A tryptophan in a surface loop marks one edge of this site on bacterial thioredoxin, with charged loop residues, strands and helices nearby. The binder is an antibody Fv. Every structure and outcome described here is a computed prediction, and none has been measured.

Target sequence: MSKFGELIDLNIPVLLDFYTEWNEDSKAMNPVLREVAASMGNKVKVIKIDVDKNSQLAEALRVKTLPTLMIYKSGEMKWRQSGEQDAATLVGILKEYV

Starting Fv: VH: EVQLVQSGAEVKKPGESLKISCKGSGYTFTDSLLGWVRQMPGKGLEWMGDINAGRGKIYYSEKFKVQVTISADKSISTAYLQWSSLKASDTAMYYCARSAGPLEPDSFYWGQGTLVTVSS VL: DIVMTQTPLSLSVTPGQPASISCRSSQSLNELYVLLELHWYLQKPGQSPQLLIYEASKRAEGVPDRFSGSGSGTDFTLKISRVEAEDVGVYYCMQTDKRPYTFGQGTKVEIK

Modelled complex:
């Protein structure tokens, strides 16, 4: 199983945020992710993935614009959206998979 | 086997230009960051910047941003560090290092270093 | 910039005895990451740095199990369970969480 495969193969939902340090819309997600983590605690896993460091993975997942957010559970993608998202939307979706 | 092979030692005078190289092999050159690290004589390690050749993105430490240029030629899996006008204070060992993200099992491989001596 | 502070800066150890090196970051390293971007290097005299520990606790290929890393947040530790003569050199922690990437000052380990 790949390192990415191990990361997403959890019994709780995994929220991924694909980002770069230079992208302003990516930076706007940081407080949103903190709010999601505060609201859901250990019921979710929140992971940020730097696309400059993980460019092969980003290409394989067809990450074209940033931020791109994905939710996985048990190794399967359940949801994906490019662009900024608010915490209420993310929490609502994540709760469906808890 | 991952290898980073750097160009040989350089002895230069102040005001001269210089371009040193780092050739990567044993991995896909465009799939990770390649960084440059300076070590002045008797001192610690300083990150200068890095490049993702596949994405064409270059980051510089603010300290080095106007002093050096980082580039790469992905067709030959080679990264470069260059000065337009060397100073005596540029005398140091320069390492290239492969920087990997949290999803890569082999985080960092280092070149053997290139000693640059700048004196009048 | 994230400042990495190592203690001690110098360590003299009797062969076979344990050693412990602390690294503290001025900011918490990425709290939302599953994997920590904190690494440990050894630079033996006259050599380039070599990776010992990546992601705070994972041993690099070929590194003996007497080396271990631990920590999270701002406090990280490298331990050598039994120091050997070949372990002499300068140990650096490094963060690659946020640019500019930064190293600790180094800890020189010697045999006494």
């Amino acid at each position: 199983m790949s390192k990415f495969g191990e990361l997403i193969d959890l019994n709780i939902p995994v929220l991924l945020d694909f980002y770069t340090e230079w992208n302003e819309d990516s930076k706007a997600m940081n407080p949103v992710l903190r709010e999601v983590a505060a609201s859901m605690g250990n019921k979710v896993k929140v992971i940020k993935i730097d696309v400059d460091k993980n460019s092969q993975l980003a290409e394989a997942l067809r990450v074209k614009t940033l931020p791109t957010l994905m939710i996985y559970k048990s190794g399967e993608m359940k949801w994906r959206q490019s662009g900024e998202q608010d915490a209420a939307t993310l929490v609502g979706i994540l709760k469906e998979y808890v | 086997e991952v290898q980073l092979v750097q160009s040989g030692a350089e002895v230069k005078k102040p005001g001269e230009s210089l371009k040193i190289s780092c050739k990567g092999s044993g991995y896909t050159f465009t799939d990770s960051l390649l960084g440059w690290v300076r070590q002045m004589p008797g001192k610690g390690l300083e990150w200068m910047g890095d490049i993702n050749a596949g994405r064409g993105k270059i980051y510089y430490s603010e300290k080095f941003k106007v002093q050096v240029t980082i580039s790469a030629d992905k067709s030959i899996s080679t990264a470069y560090l260059q000065w337009s006008s060397l100073k005596a204070s540029d005398t140091a060992m320069y390492y290239c290092a492969r920087s990997a993200g949290p999803l890569e099992p082999d985080s960092f491989y280092w070149g053997q270093g290139t000693l640059v001596t700048v004196s009048s | 910039d994230i400042v990495m502070t190592q203690t001690p800066l110098s360590l003299s150890v009797t062969p076979g005895q344990p050693a412990s090196i602390s690294c503290r970051s001025s900011q918490s390293l990425n709290e939302l990451y599953v994997l920590l971007e904190l690494h440990w290097y050894l630079q033996k005299p006259g050599q380039s740095p070599q990776l010992l520990i990546y992601e705070a606790s994972k041993r690099a290929e070929g590194v003996p199990d007497r080396f271990s890393g631990s920590g999270s947040g701002t406090d990280f530790t490298l331990k050598i369970s039994r120091v050997e003569a070949e372990d002499v050199g300068v140990y650096y922690c490094m963060q690659t969480d946020k640019r500019p990437y930064t190293f600790g000052q180094g800890t020189k380990v010697e045999i006494k």

Numbering is sequential along each chain. Binder residues are marked VH or VL, and unmarked residues belong to the target. Each variant is built on and compared with the reference, the best design so far.

The first swap is VH R55Y, in CDR-H2, where the arginine lies against V51 and S55 and forms a salt bridge with D52. Computed binding is essentially unchanged, so the starting design remains the reference. Tyrosine keeps only the V51 contact, while VH E104 gains contacts with N54 and L57. Either the bridge contributes little or these gains offset it.

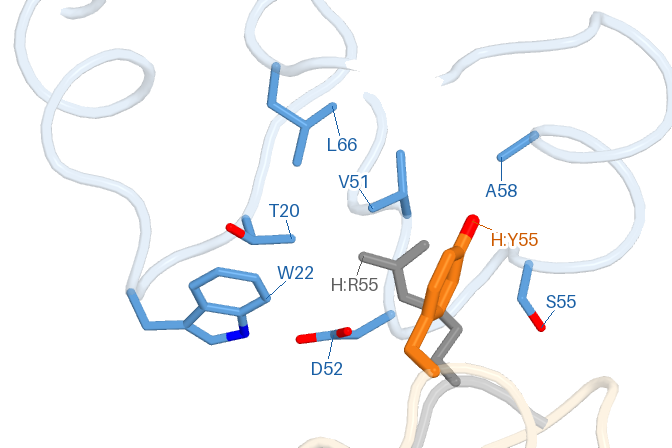
VH R55Y near V51, D52 and S55, with the old side chain gray, the new one orange and target residues blue. Only one of the repeated predictions is pictured each time, with dashes for its possible hydrogen bonds; the discussion ignores those that don't recur across predictions.

VL Y101L replaces a CDR-L3 tyrosine that rests against K53. Computed binding goes down, and the swap is dropped. The variant cannot be placed reliably on the target, so its contacts offer no explanation.

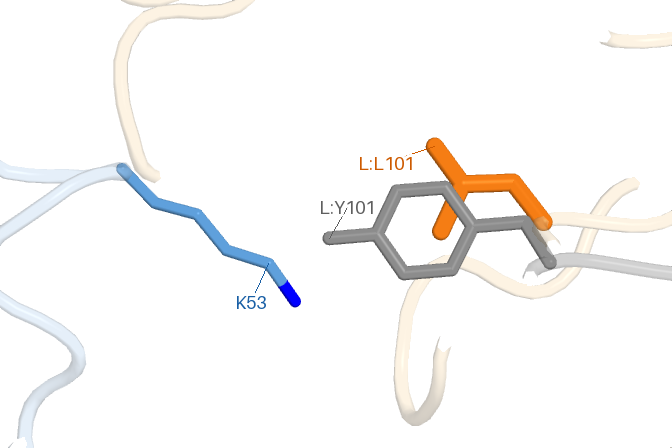
VL Y101L beside target K53.

VH R55F puts phenylalanine in place of the arginine touching V51, D52 and S55. Predicted binding holds level, and the reference stands. Like tyrosine, this ring touches V51 and gives up the bridge as new contacts form elsewhere, suggesting that the position does not require a charge.

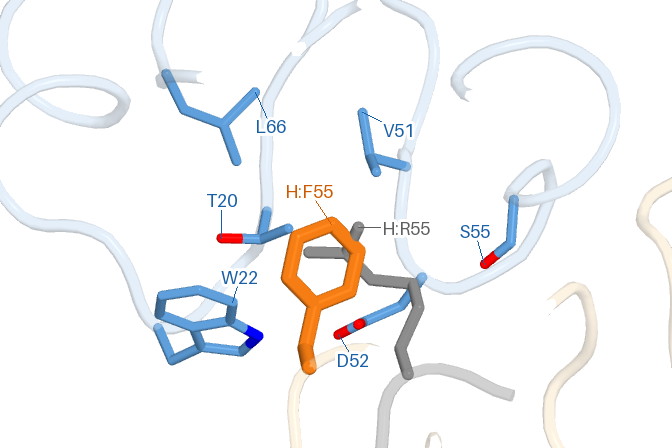
VH R55F with target V51, D52 and S55.

VH N52Q + VL E37Q alters an asparagine hydrogen-bonded to S55 and the D52 backbone, and a glutamate paired with K53. This variant is expected to be a weaker binder and is set aside. VH Q52 still reaches S55 but loses the backbone bond, while VL Q37 trades the salt bridge for a hydrogen bond. Either loss could be responsible.

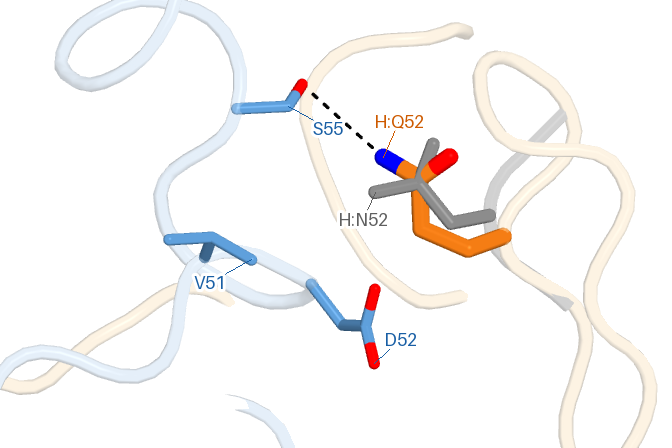
VH N52Q with target V51, D52 and S55.

VH K57R + VL V34T changes a CDR-H2 lysine lying on W22 and a CDR-L1 valine against L7 and I47. Computed binding goes up, making this the reference. Arginine stays on W22, threonine only grazes Y19 and K48, and CDR-H3 gains contacts with K3, N54 and L57. Arginine's flat, charged end may suit the tryptophan ring, but neither swap is tested alone.

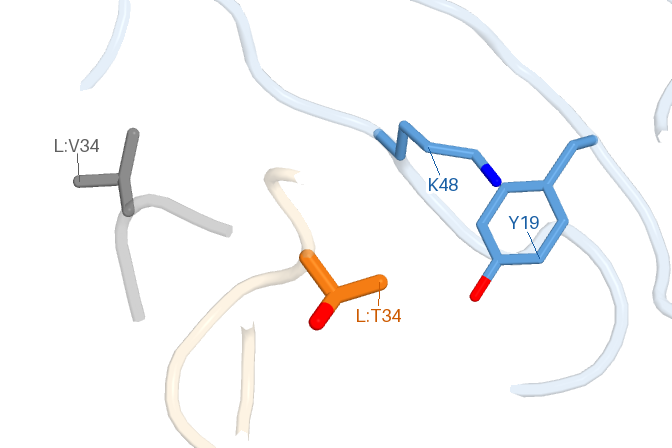
VL V34T near Y19 and K48, with the old binder overlaid on the new pose.

VH R55Y + VH R57K + VL R99G replaces three arginines. The first touches V51 and pairs with D52, the second lies on W22, and the third touches W22 and pairs with E21. Computed binding falls, so the arginines stay. Tyrosine makes only glancing contacts, lysine finds no steady partner, and glycine keeps just a backbone hydrogen bond to E21. Reduced charge pairing and coverage of W22 are plausible causes.

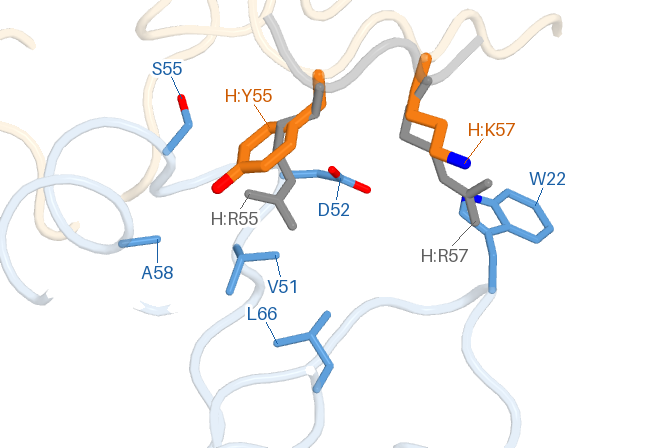
VH R55Y + VH R57K around W22, V51 and D52.

VH R55Y + VL L32I + VL Y33N combines the same swap beside V51 and D52 with changes in CDR-L1. There, leucine brushes N30, R34 and K48, while tyrosine contacts L33, R34, A37, V46 and the K48 backbone. A stronger binder is predicted, and all three swaps carry forward. Isoleucine settles against N30, L33, R34 and K48, while asparagine skims V46 and I47. VH Y55 meets V51, D52 and S55, and VH R57 now pairs with D52. The benefit may lie in this joint rearrangement.

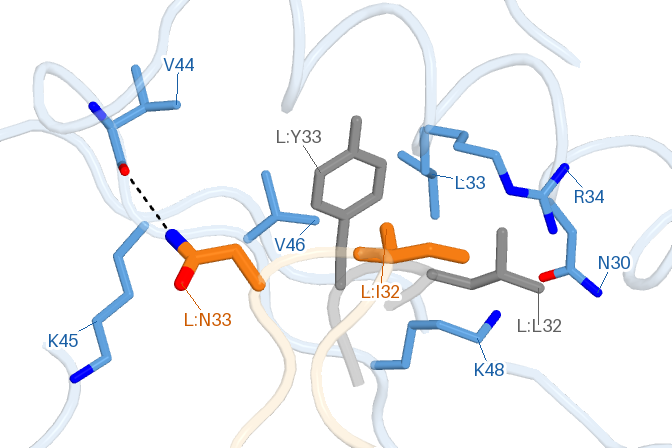
VL L32I + VL Y33N near target L33, R34, V46 and K48, with the old binder overlaid on the new pose.

VH Y59A + VL L35V shortens a tyrosine on W22 and a leucine against L7 and I47. Computed binding drops sharply, and neither swap is kept. Alanine still touches W22, but valine has no lasting contact. Both probably bury less nonpolar surface, though their effects cannot be separated.

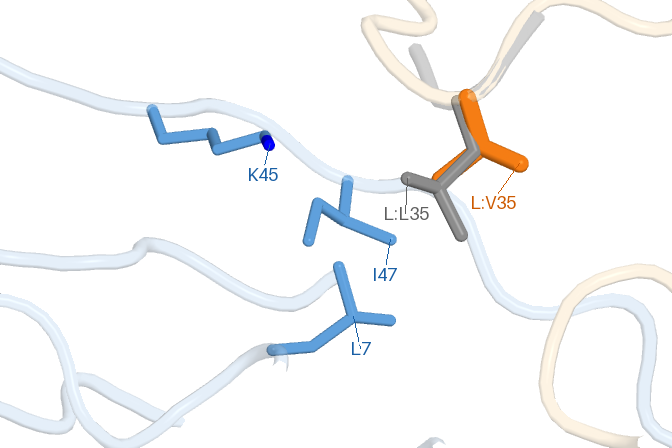
VL L35V with target L7, K45 and I47.

VL T96D changes a CDR-L3 threonine whose backbone hydrogen-bonds to K53. Computed binding goes up substantially, and the variant becomes the reference. Aspartate preserves that bond and adds a salt bridge to the lysine, which also gains contacts from VH S99. A negative charge beside an already positioned lysine is the likely source of the gain.

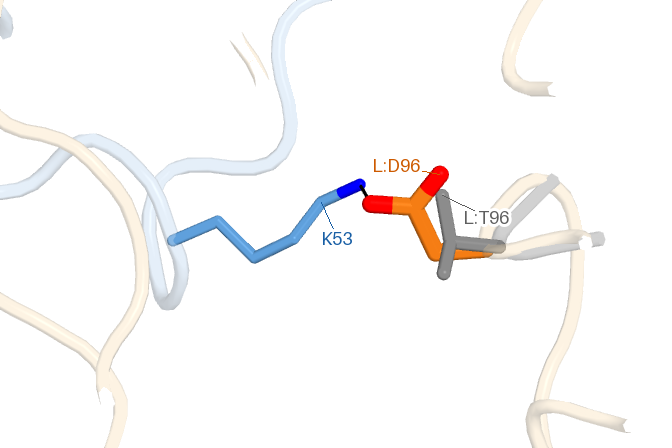
VL T96D beside target K53.

VL T34M replaces a threonine that now rests on K45 and hydrogen-bonds to the V46 backbone through both its side chain and its main chain. The variant is expected to be a much weaker binder, so threonine stays. Methionine retains only the main-chain bond, and CDR-H3 loses contacts with K53 and Q56. A short side chain bearing a hydroxyl appears to suit this strand better.

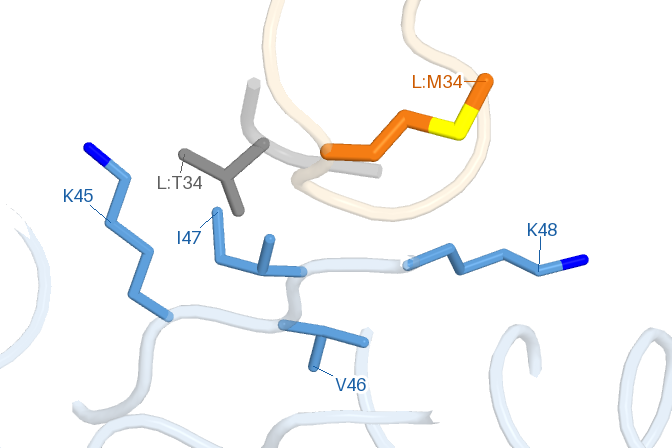
VL T34M along target K45, V46, I47 and K48.

VL N33W + VL D96Q alters an asparagine that now touches I47 and bonds to the K48 backbone, along with the aspartate paired with K53. Computed binding goes down steeply, leaving the reference in place. Tryptophan lies against R34 and V46, glutamine lacks the salt bridge, and the pose shifts, with CDR-H1 losing bonds to D52 and S55. Added bulk, lost charge or both could account for this.

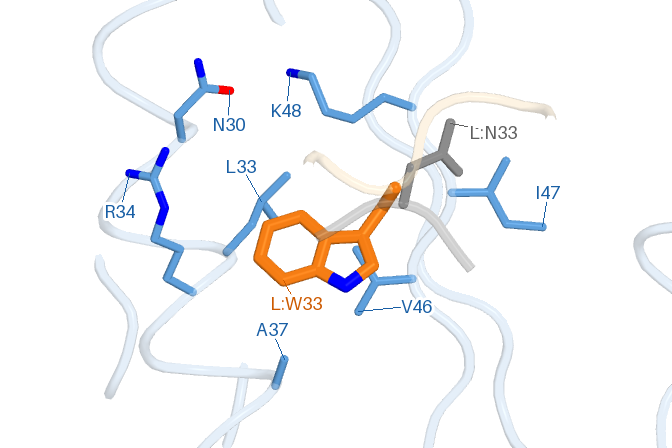
VL N33W among target R34, V46 and K48.

VH R57Y exchanges the arginine that touches W22 and pairs with D52. Much weaker binding is predicted, and arginine is retained. Tyrosine touches both residues but cannot form the salt bridge, which suggests that charge matters here beyond contact alone.

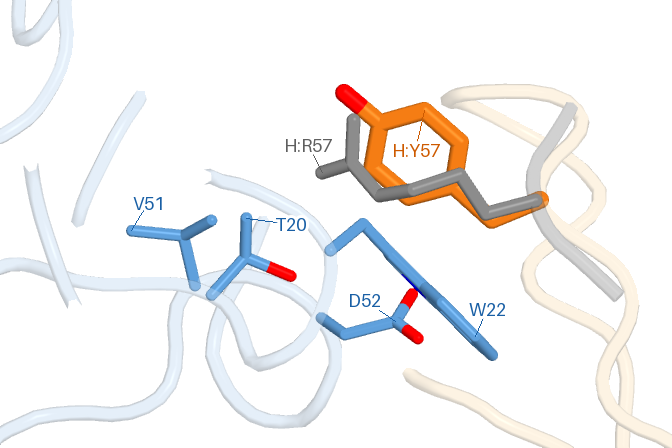
VH R57Y with target W22 and D52.

VL E55L + VL D96W replaces acidic residues paired with K3 and K53, respectively. Computed binding falls a long way, and the variant is discarded. Leucine makes no stable contact, while tryptophan lies against K53 and keeps the backbone bond. Nonpolar contact seems a poor substitute for the lost bridges.

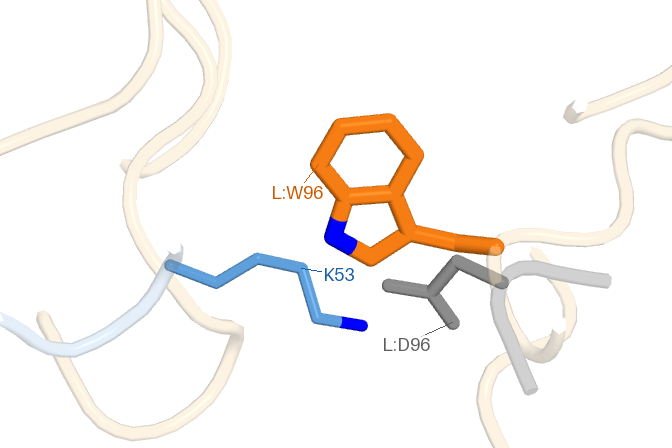
VL D96W beside target K53.

VH N52P + VH Y59F changes the asparagine bonded to D52 and S55 and the tyrosine on W22. The result is expected to be a weaker binder, so the reference holds. Phenylalanine still touches W22 and proline touches D52, but the asparagine's hydrogen bonds disappear, as does the VH R57 salt bridge. Disruption of this polar network is a likely cause.

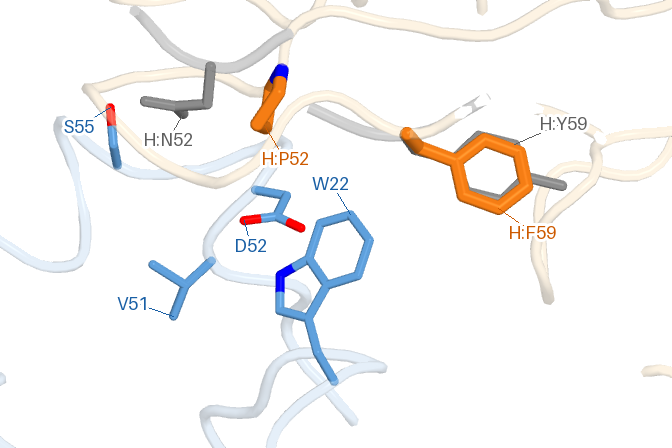
VH N52P + VH Y59F near W22, D52 and S55.

VL R99L replaces an arginine that lies on W22 and now pairs with E21, D50 and D52. Computed binding goes down markedly, and the swap is rejected. Leucine keeps only the W22 contact, so the acidic cluster probably needs a positive partner here.

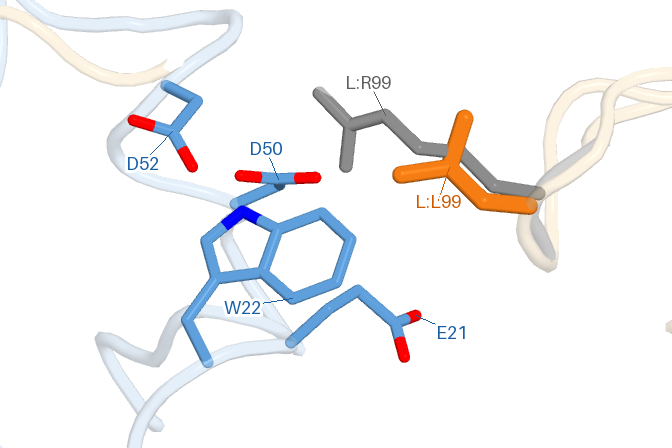
VL R99L with target E21, W22, D50 and D52.

The best design overall is VH R55Y + VH K57R + VL L32I + VL Y33N + VL V34T + VL T96D. Its interface is modelled with confidence, and it is expected to be a much stronger binder than the start.

Final Fv: VH: EVQLVQSGAEVKKPGESLKISCKGSGYTFTDSLLGWVRQMPGKGLEWMGDINAGYGRIYYSEKFKVQVTISADKSISTAYLQWSSLKASDTAMYYCARSAGPLEPDSFYWGQGTLVTVSS VL: DIVMTQTPLSLSVTPGQPASISCRSSQSLNEINTLLELHWYLQKPGQSPQLLIYEASKRAEGVPDRFSGSGSGTDFTLKISRVEAEDVGVYYCMQDDKRPYTFGQGTKVEIK

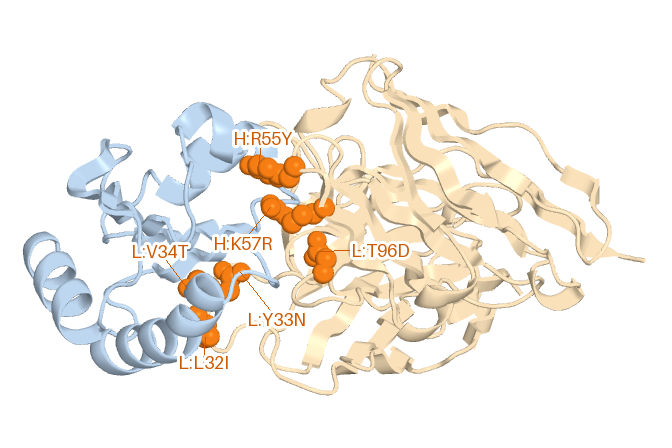
The final complex, with the target pale blue, the binder pale orange and side chains that differ from the start as orange spheres.

Against this target, the predictions favor matched charges above all: acidic VL D96 and VL E37 around K53, and arginines at VH 57 and VL 99 to cover W22 and pair with its acidic neighbors. They also favor small hydrogen-bonding side chains, most clearly VL T34 against the V46 backbone. Support for the polar VH N52 and VL N33, for VL E55 opposite K3, and for the packing of VL I32, VL L35 and VH Y59 comes only from combined swaps. VH 55 accepts either arginine or an aromatic ring. The changes to avoid are removing the charges at VH 57, VL 96 and VL 99, placing bulky residues along the K45 to K48 strand, and trimming the side chains that cover W22 and I47.